Q: The target is a C-type lysozyme inhibitor domain-containing protein from Neisseriaceae: MKHIASILLLALGMTAQATYAAPAKDLPLDDTNCIAQPLTVKRGETYHFRNTAGNVVLTIRPVSPDIIVKGPDGKRIALEKGTDIENGDGFSFADLDRKGRYSITFPRAGKVEQLCVNAAG

The starting antibody Fv, numbered sequentially along each chain: VH: QVQLVQSGAEVKKPGSSVKVSCKASGYTFTGLLISWVRQAPGQGLEYLGYIRTDFSLVNYNEKFKGRVTITADKSTSTAYMELSSLRSEDTAVYYCARHSGFSMRNGGLDVWGQGTMVTVSS VL: DVVMTQSPLSLPVTLGQPASISCRSSQSLVEGDGETYLNWFQQRPGQSPRRLIYKVSNRDSGVPDRFSGSGSGTDFTLKISRVEAEDVGVYYCMQKLESQITFGQGTKLEIK

In silico complex, binder last:
């Protein structure tokens, strides 16, 4: 019975893995408003942060076009692709223009090398 | 009010480079957000690229692969577009246009410069 | 690349009559935020482009209400309810998808 249940969960693995999404967490931002070290994320994992400055830019490296960003109103915010002038690396970014609580959901497991939420300008 | 003023017309030989300036004035802003668009005589509009000075960001149209360089000087509120390895088909009016507001939520390109004619001839 | 196709390319119109300009994209223009960044521009003879409409249907400040935009997905329309002499020029649609911008080839509006 236990082995049959485990096999059925693996056979339905796509739906069962959706139920394993980690609880909401705060983004582990340091005093520079960036993650202090690369962040390993799990499938469906959601992080939160609070925008107190009003006009900030979220930047994520490497390019991560499938990440879901939602504003304080719960609506999705589009990610855009940029190229770093100094090193030519691609990155994802979004302008965040409302104060309040934001969420970032990672649909796929992976590694985020850099993530910052800094004041625009 | 809000103005984008571009540098004057240029005549260039094939194989050379041109650098067009675009000075923004008439508003308080925390970064320069400028797109570059060109228009060959009797032709339509063609996007070249975009720069933001509030962090190190540039975007280029892939068609211009390695020929376009967009830069800016925040202290003078001036953006620049440089096109290298010029050909006769690069003869065009070059425009700068800004993205109003803080983000592209209003669709962008709401204020345009007067245009700079660049003529490439032997 | 997203291809923007306008029709007609030439539009002779009698003063006071309506005009309609079509813009079609090669793929959906709906961004990840559910918004559609489709703009319309007017270029009068000898002038820089001027934005008329942003995000499909929003008129810019100072644009007469005889101009209206509509559409969704891949099909968009600019309408002028009553054409006036100052409306002569070339009209462009523009899309912005993931920070990439392309324009339609333009529609020349003339008074016949």
């Amino acid at each position: 019975m236990k082995h049959i249940a485990s096999i059925l969960l693996l056979a339905l693995g796509m739906t069962a893995q959706a139920t394993y999404a980690a609880p909401a967490k705060d983004l582990p931002l340091d005093d520079t408003n960036c993650i202090a070290q690369p962040l390993t994320v799990k499938r469906g994992e959601t992080y939160h942060f609070r925008n107190t400055a009003g006009n900030v830019v979220l930047t994520i490296r490497p390019v991560s076009p499938d990440i879901i960003v939602k504003g304080p109103d719960g609506k999705r915010i589009a990610l855009e692709k940029g190229t770093d002038i100094e090193n030519g690396d691609g990155f994802s970014f979004a302008d965040l223009d409302r104060k309040g609580r934001y969420s970032i959901t990672f649909p796929r497991a992976g590694k985020v090398e850099q993530l910052c939420v800094n004041a625009a300008g | 009010q809000v103005q984008l003023v571009q540098s004057g017309a240029e005549v260039k030989k094939p194989g050379s480079s041109v650098k067009v300036s675009c000075k923004a004035s008439g508003y308080t802003f925390t970064g320069l957000l400028i797109s570059w668009v060109r228009q060959a005589p009797g032709q339509g509009l063609e996007y070249l690229g975009y720069i933001r000075t509030d962090f190190s960001l540039v975007n280029y149209n892939e068609k211009f692969k390695g020929r376009v360089t967009i830069t800016a000087d925040k202290s003078t509120s001036t953006a620049y577009m440089e096109l290298s390895s010029l050909r006769s088909e690069d003869t065009a009016v070059y425009y700068c246009a800004r993205h109003s507001g803080f983000s592209m939520r209003n669709g962008g390109l709401d204020v345009w410069g007067q245009g700079t004619m660049v003529t490439v001839s032997s | 690349d997203v291809v923007m196709t306008q029709s007609p390319l030439s539009l002779p119109v009698t003063l006071g009559q309506p005009a309609s300009i079509s813009c079609r994209s090669s793929q959906s223009l709906v961004e990840g935020d559910g918004e559609t960044y489709l703009n319309w521009f007017q270029q009068r003879p000898g002038q820089s482009p001027r934005r008329l409409i942003y995000k499909v249907s929003n008129r810019d400040s100072g644009v007469p209400d005889r101009f209206s935009g509509s559409g969704s997905g891949t099909d968009f329309t600019l309408k002028i309810s009553r054409v006036e002499a100052e409306d002569v020029g070339v009209y462009y649609c523009m899309q912005k998808l993931e920070s990439q911008i392309t324009f339609g080839q333009g529609t020349k509006l003339e008074i016949k």

A: Every structure and binding outcome here is a prediction, and nothing is measured.

Q: Is it true that heavy R52F/D54P/L57S would leave binding to the target unaffected?

A: No, predicted binding drops sharply. Originally, heavy R52 forms a salt bridge with target D95, heavy D54 meets target G121, and heavy L57 rests against target G82, F91 and F93. The variant has no reliable docked structure. Losing both a charge pair and a hydrophobic contact is a plausible cause.

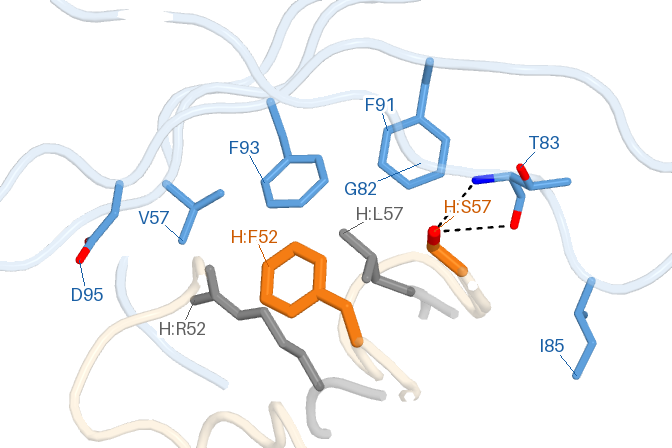
Heavy L57S and R52F near target F91, F93 and D95, with old side chains gray, new ones orange and target residues blue. In every panel, a dashed line is a polar contact in that particular model; the text goes by what most predictions agree on, which may be fewer bonds.

Q: Describe how heavy L57N/N59Y/F102T binds compared with the running best.

A: It is predicted to bind far more weakly than the start. The design puts a polar residue where heavy L57 meets the target's phenylalanines. It also replaces heavy N59, which hydrogen-bonds to target K81's backbone, and heavy F102, which touches target N55. No trustworthy complex emerges, and the three effects cannot be separated.

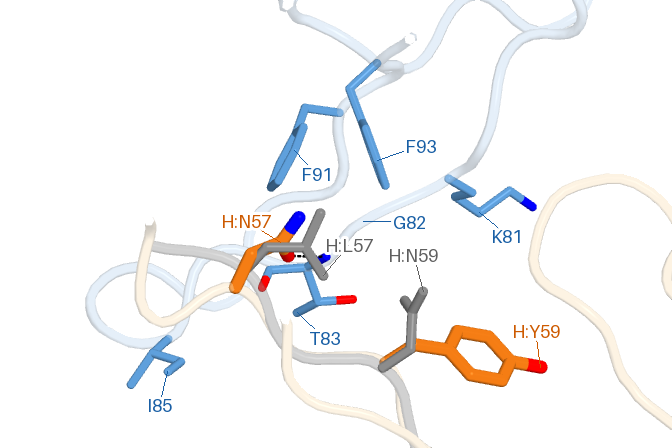
Heavy L57N and N59Y with target K81, F91 and F93.

Q: True or false: heavy D54W binds less tightly than the running best.

A: True, predicted binding is much weaker, with no dependable binding arrangement. The small aspartate sits against G121, the target's last residue, where tryptophan is probably too large.

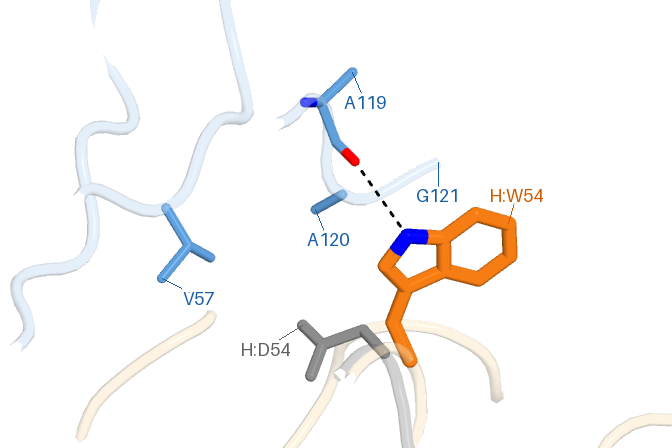
Heavy D54W with target V57, A119, A120 and G121.

Q: Would heavy T30N/S56N with light G32S leave binding unaffected?

A: No, predicted binding rises, and this becomes the running best. Heavy S56 only brushes the target, whereas N56 hydrogen-bonds to target D84 and lies against target I85, pairing backbones with it. Heavy N30 makes no lasting contact, and light S32 stays marginal. Meanwhile, heavy F55 trades target F91 and F93 for N118, A119 and A120. Asparagine's longer polar reach at heavy 56 may help, though that substitution is not isolated.

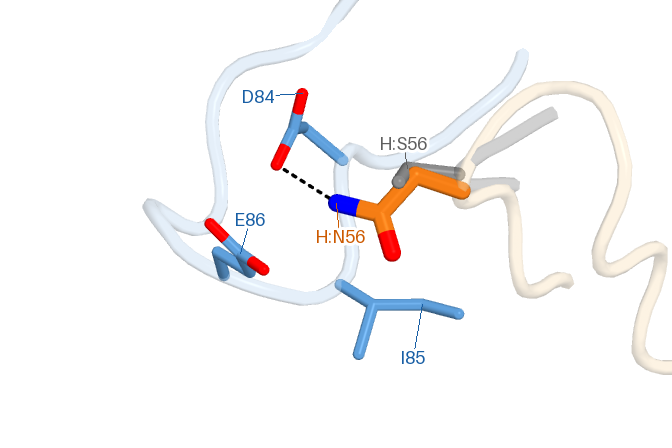
Heavy S56N with target D84, I85 and E86.

Q: How does heavy F29S/F55I/F102L bind compared with the running best?

A: It binds more tightly in the prediction, so all three substitutions carry forward. Heavy I55 keeps target V57 and T59 and returns to F91 and F93, suggesting that a compact hydrophobic side chain fits this strand surface better than a ring. Heavy L102 shifts from target N55 and A120 to G121. Heavy S29 now grazes that same glycine, and heavy N30 gains a backbone hydrogen bond to it. Any of these could contribute.

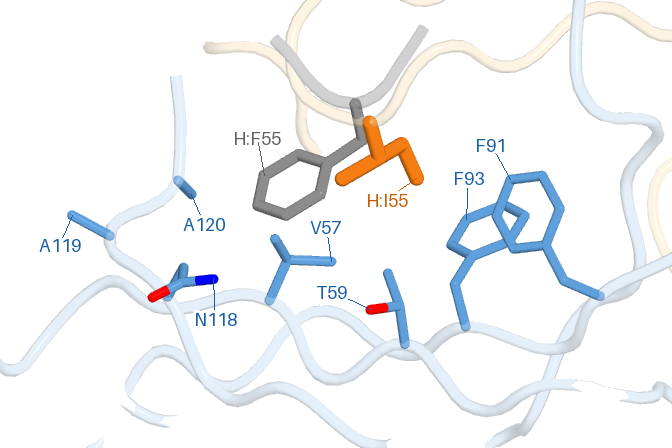
Heavy F55I with target V57, T59, F91 and F93.

Q: True or false: heavy L57H/V58L/N59Y binds less tightly than the running best.

A: True, modelled binding is far weaker. Heavy H57 keeps leucine's partners and adds a hydrogen bond to target T83's backbone, while heavy L58 preserves its own backbone bond there. Heavy Y59, however, loses target K81, and light S99 loses its hydrogen bond to target E80. Placing polar histidine against the target's phenylalanines may add to the cost.

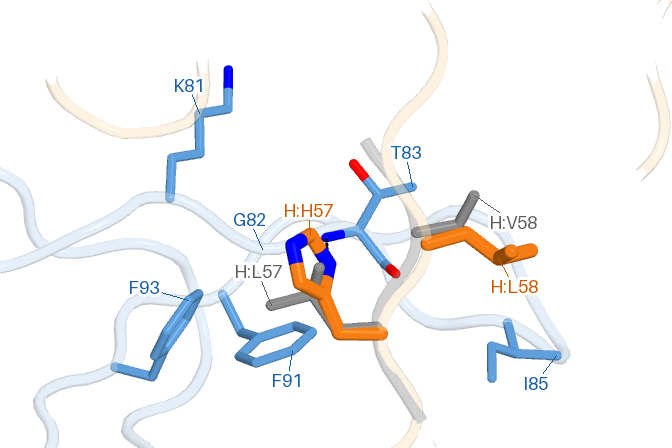
Heavy L57H and V58L with target T83, I85, F91 and F93.

Q: Is it true that heavy L57I with light S32V/D33Q would leave binding unaffected?

A: No, binding is expected to drop. Heavy I57 retains the same partners. Light V32 adds target A78 to its R76 contact, while light Q33 keeps target I77 but gives up A78. Heavy I55 also loses target F91, and heavy N30 its backbone bond to target G121. Isoleucine's different branching might disturb nearby packing, but the light substitutions could equally be responsible.

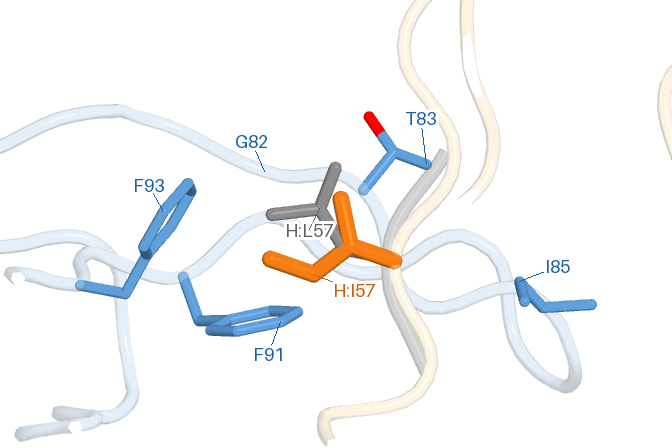
Heavy L57I with target G82, F91 and F93.

Q: Describe how heavy N30Y/N56L/V58T binds relative to the running best.

A: It is predicted to bind much more weakly, and no convincing complex forms. Leucine cannot reproduce heavy N56's side-chain hydrogen bond to target D84. Threonine brings a hydroxyl where heavy V58 meets target T83 and I85, and tyrosine adds bulk where heavy N30 meets target G121. Each is a possible liability.

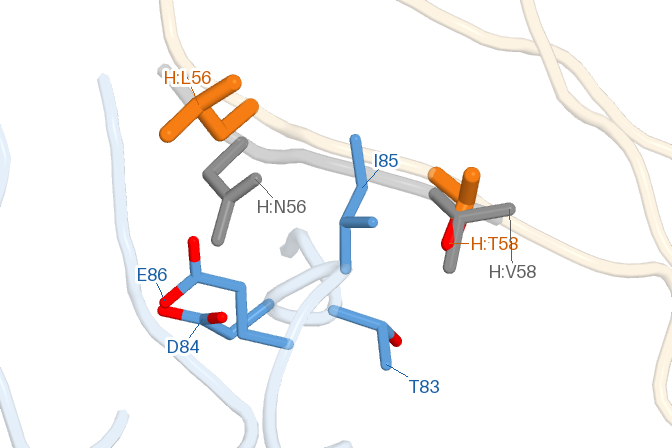
Heavy N56L and V58T with target T83, D84 and I85.

Q: True or false: heavy I55Y/V58L/R105G binds less tightly than the running best.

A: True, by a wide predicted margin. Heavy Y55 leaves target T59, F91 and F93 for N118, A119 and A120, much like the earlier phenylalanine. Heavy G105 forfeits arginine's salt bridge to target D97. Heavy L58 keeps its backbone bond to target T83, but heavy N56 loses target D84. The displaced ring and missing charge may both matter.

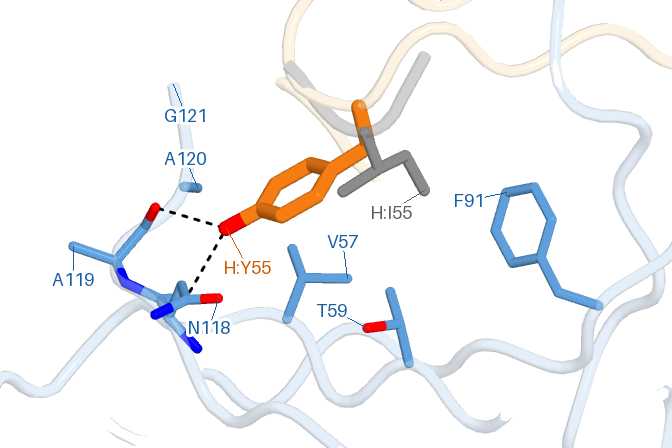
Heavy I55Y with target V57, T59, N118 and A120.

Q: Would heavy N59Y alone leave binding unaffected?

A: No, computed binding drops. Asparagine's hydrogen bond to target K81's backbone disappears, and tyrosine finds no stable partner. Light S99 also loses target E80, and heavy N56 loses target E86. The ring may be too bulky for this spot. The drop is smaller than with heavy L57H/V58L/N59Y, implying that the other substitutions there add harm.

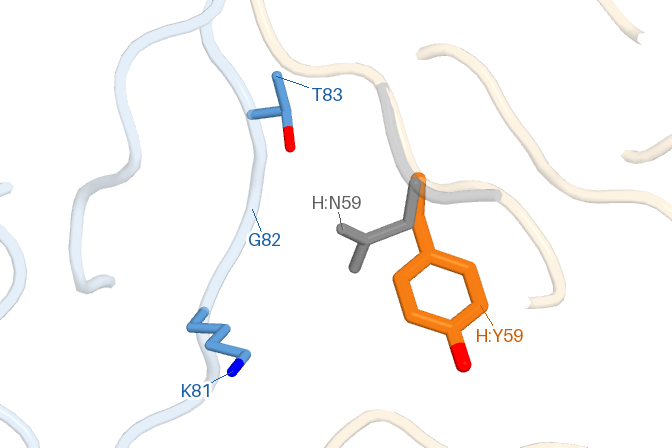
Heavy N59Y with target K81, G82 and T83.

Q: How does light S32W bind compared with the running best?

A: Predicted binding is about the same, so serine stays. Tryptophan extends the contact from target R76 to I77 and A78, but heavy D54 loses target G121 and heavy N59 loses target K81. Gains and losses may cancel, or extra contact with this loop may count for little.

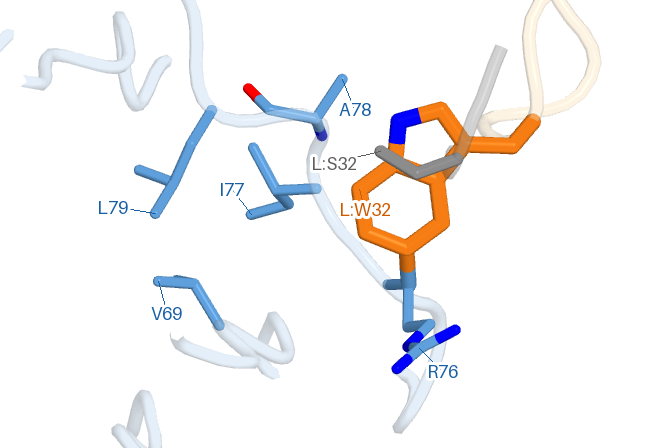
Light S32W with target R76, I77 and A78.

Q: True or false: heavy D54N binds less tightly than the running best.

A: True, it is predicted to bind less tightly. Aspartate hydrogen-bonds to target G121's backbone, whereas asparagine bonds to the backbone of target A119 and A120. Heavy N30 also loses its backbone pairing with target G121. The side chains are similar in size, so altered charge or hydrogen bonding probably repositions the target's tail.

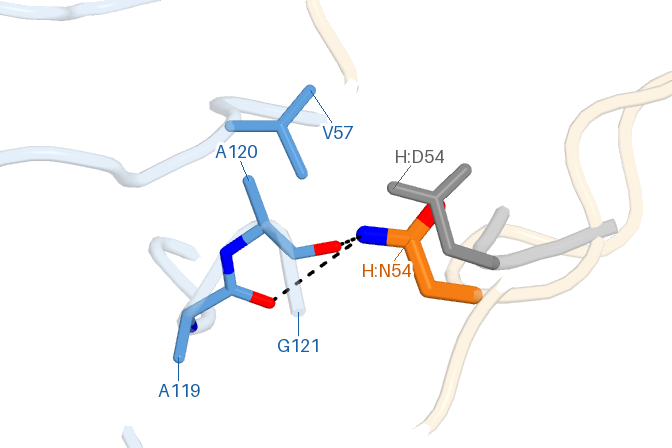
Heavy D54N with target A119, A120 and G121.

Q: Is it true that light K96Y would leave binding unaffected?

A: No, predicted binding rises, making this the running best. In CDR-L3, lysine's salt bridge with target E80 gives way to a tyrosine that both hydrogen-bonds to that glutamate and lies against it. Heavy S103 regains contact with target D95 and light E31 reaches target A78, although light S99 loses target E80. A hydrogen bond backed by ring packing seems to suit this site better than the charge pair.

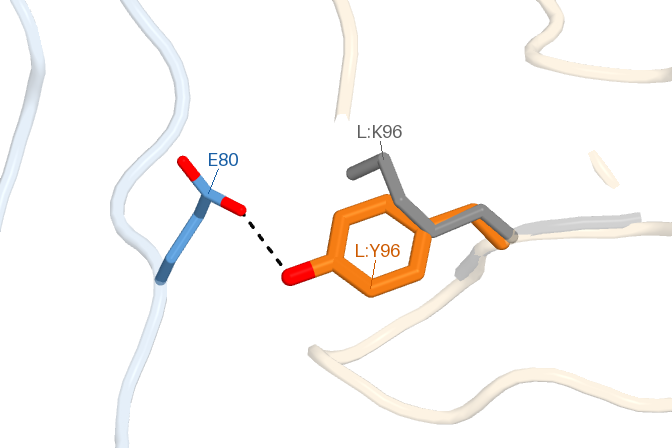
Light K96Y with target E80.

Q: Describe how heavy V58H/S103H with light D33F binds compared with the running best.

A: Expected binding is far weaker, and the antibody cannot be placed with confidence. Beforehand, heavy V58 contacts target T83 and I85, heavy S103 contacts target D95, and light D33 contacts target I77 and A78. All three become larger rings, so crowding is plausible, but no new contacts are available to confirm it.

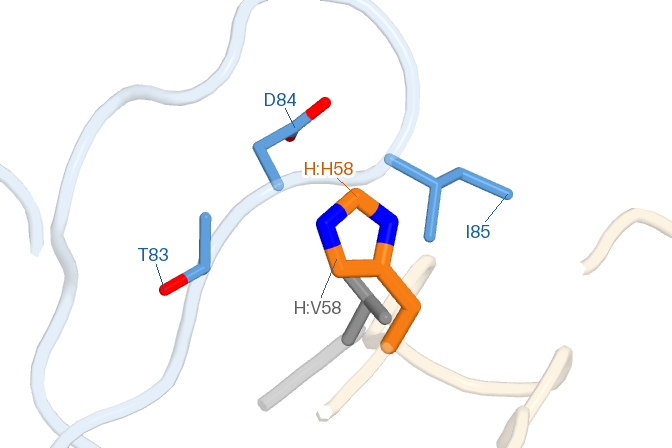
Heavy V58H with target T83, D84 and I85.

Q: Which design is best overall?

A: The one carrying heavy F29S/T30N/F55I/S56N/F102L and light G32S/K96Y. It has a confidently modelled interface and is predicted to bind far better than the start.

Its sequence: VH: QVQLVQSGAEVKKPGSSVKVSCKASGYTSNGLLISWVRQAPGQGLEYLGYIRTDINLVNYNEKFKGRVTITADKSTSTAYMELSSLRSEDTAVYYCARHSGLSMRNGGLDVWGQGTMVTVSS VL: DVVMTQSPLSLPVTLGQPASISCRSSQSLVESDGETYLNWFQQRPGQSPRRLIYKVSNRDSGVPDRFSGSGSGTDFTLKISRVEAEDVGVYYCMQYLESQITFGQGTKLEIK

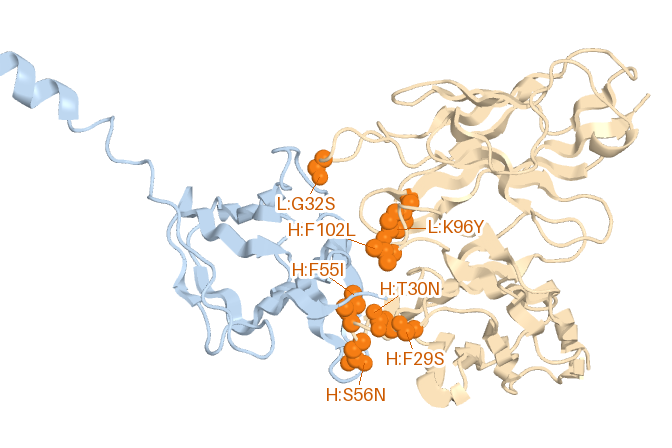
The whole final complex, with the target pale blue, the antibody pale orange and side chains that differ from the start as orange spheres.

Q: What does this target want from a binder?

A: The predictions favor an interface centered on CDR-H2. Aliphatic heavy I55 and L57 cover target F91 and F93. Heavy N56 and V58 pair backbones with target I85 and T83, with the asparagine also hydrogen-bonding to target D84. Positive heavy R52 meets target D95, and small, acidic heavy D54 holds target G121.

Around that core, they favor light Y96 and heavy R105 at target E80, the arginine's salt-bridge partner in the final complex, and light D33 beside target I77 and A78. Light 32 tolerates tryptophan without benefit.

They argue most directly against tryptophan or asparagine at heavy 54 and tyrosine at heavy 59. Rings at heavy 55, polar residues at heavy 57 and replacements for heavy V58 also look unfavorable, though that evidence comes only from combined substitutions.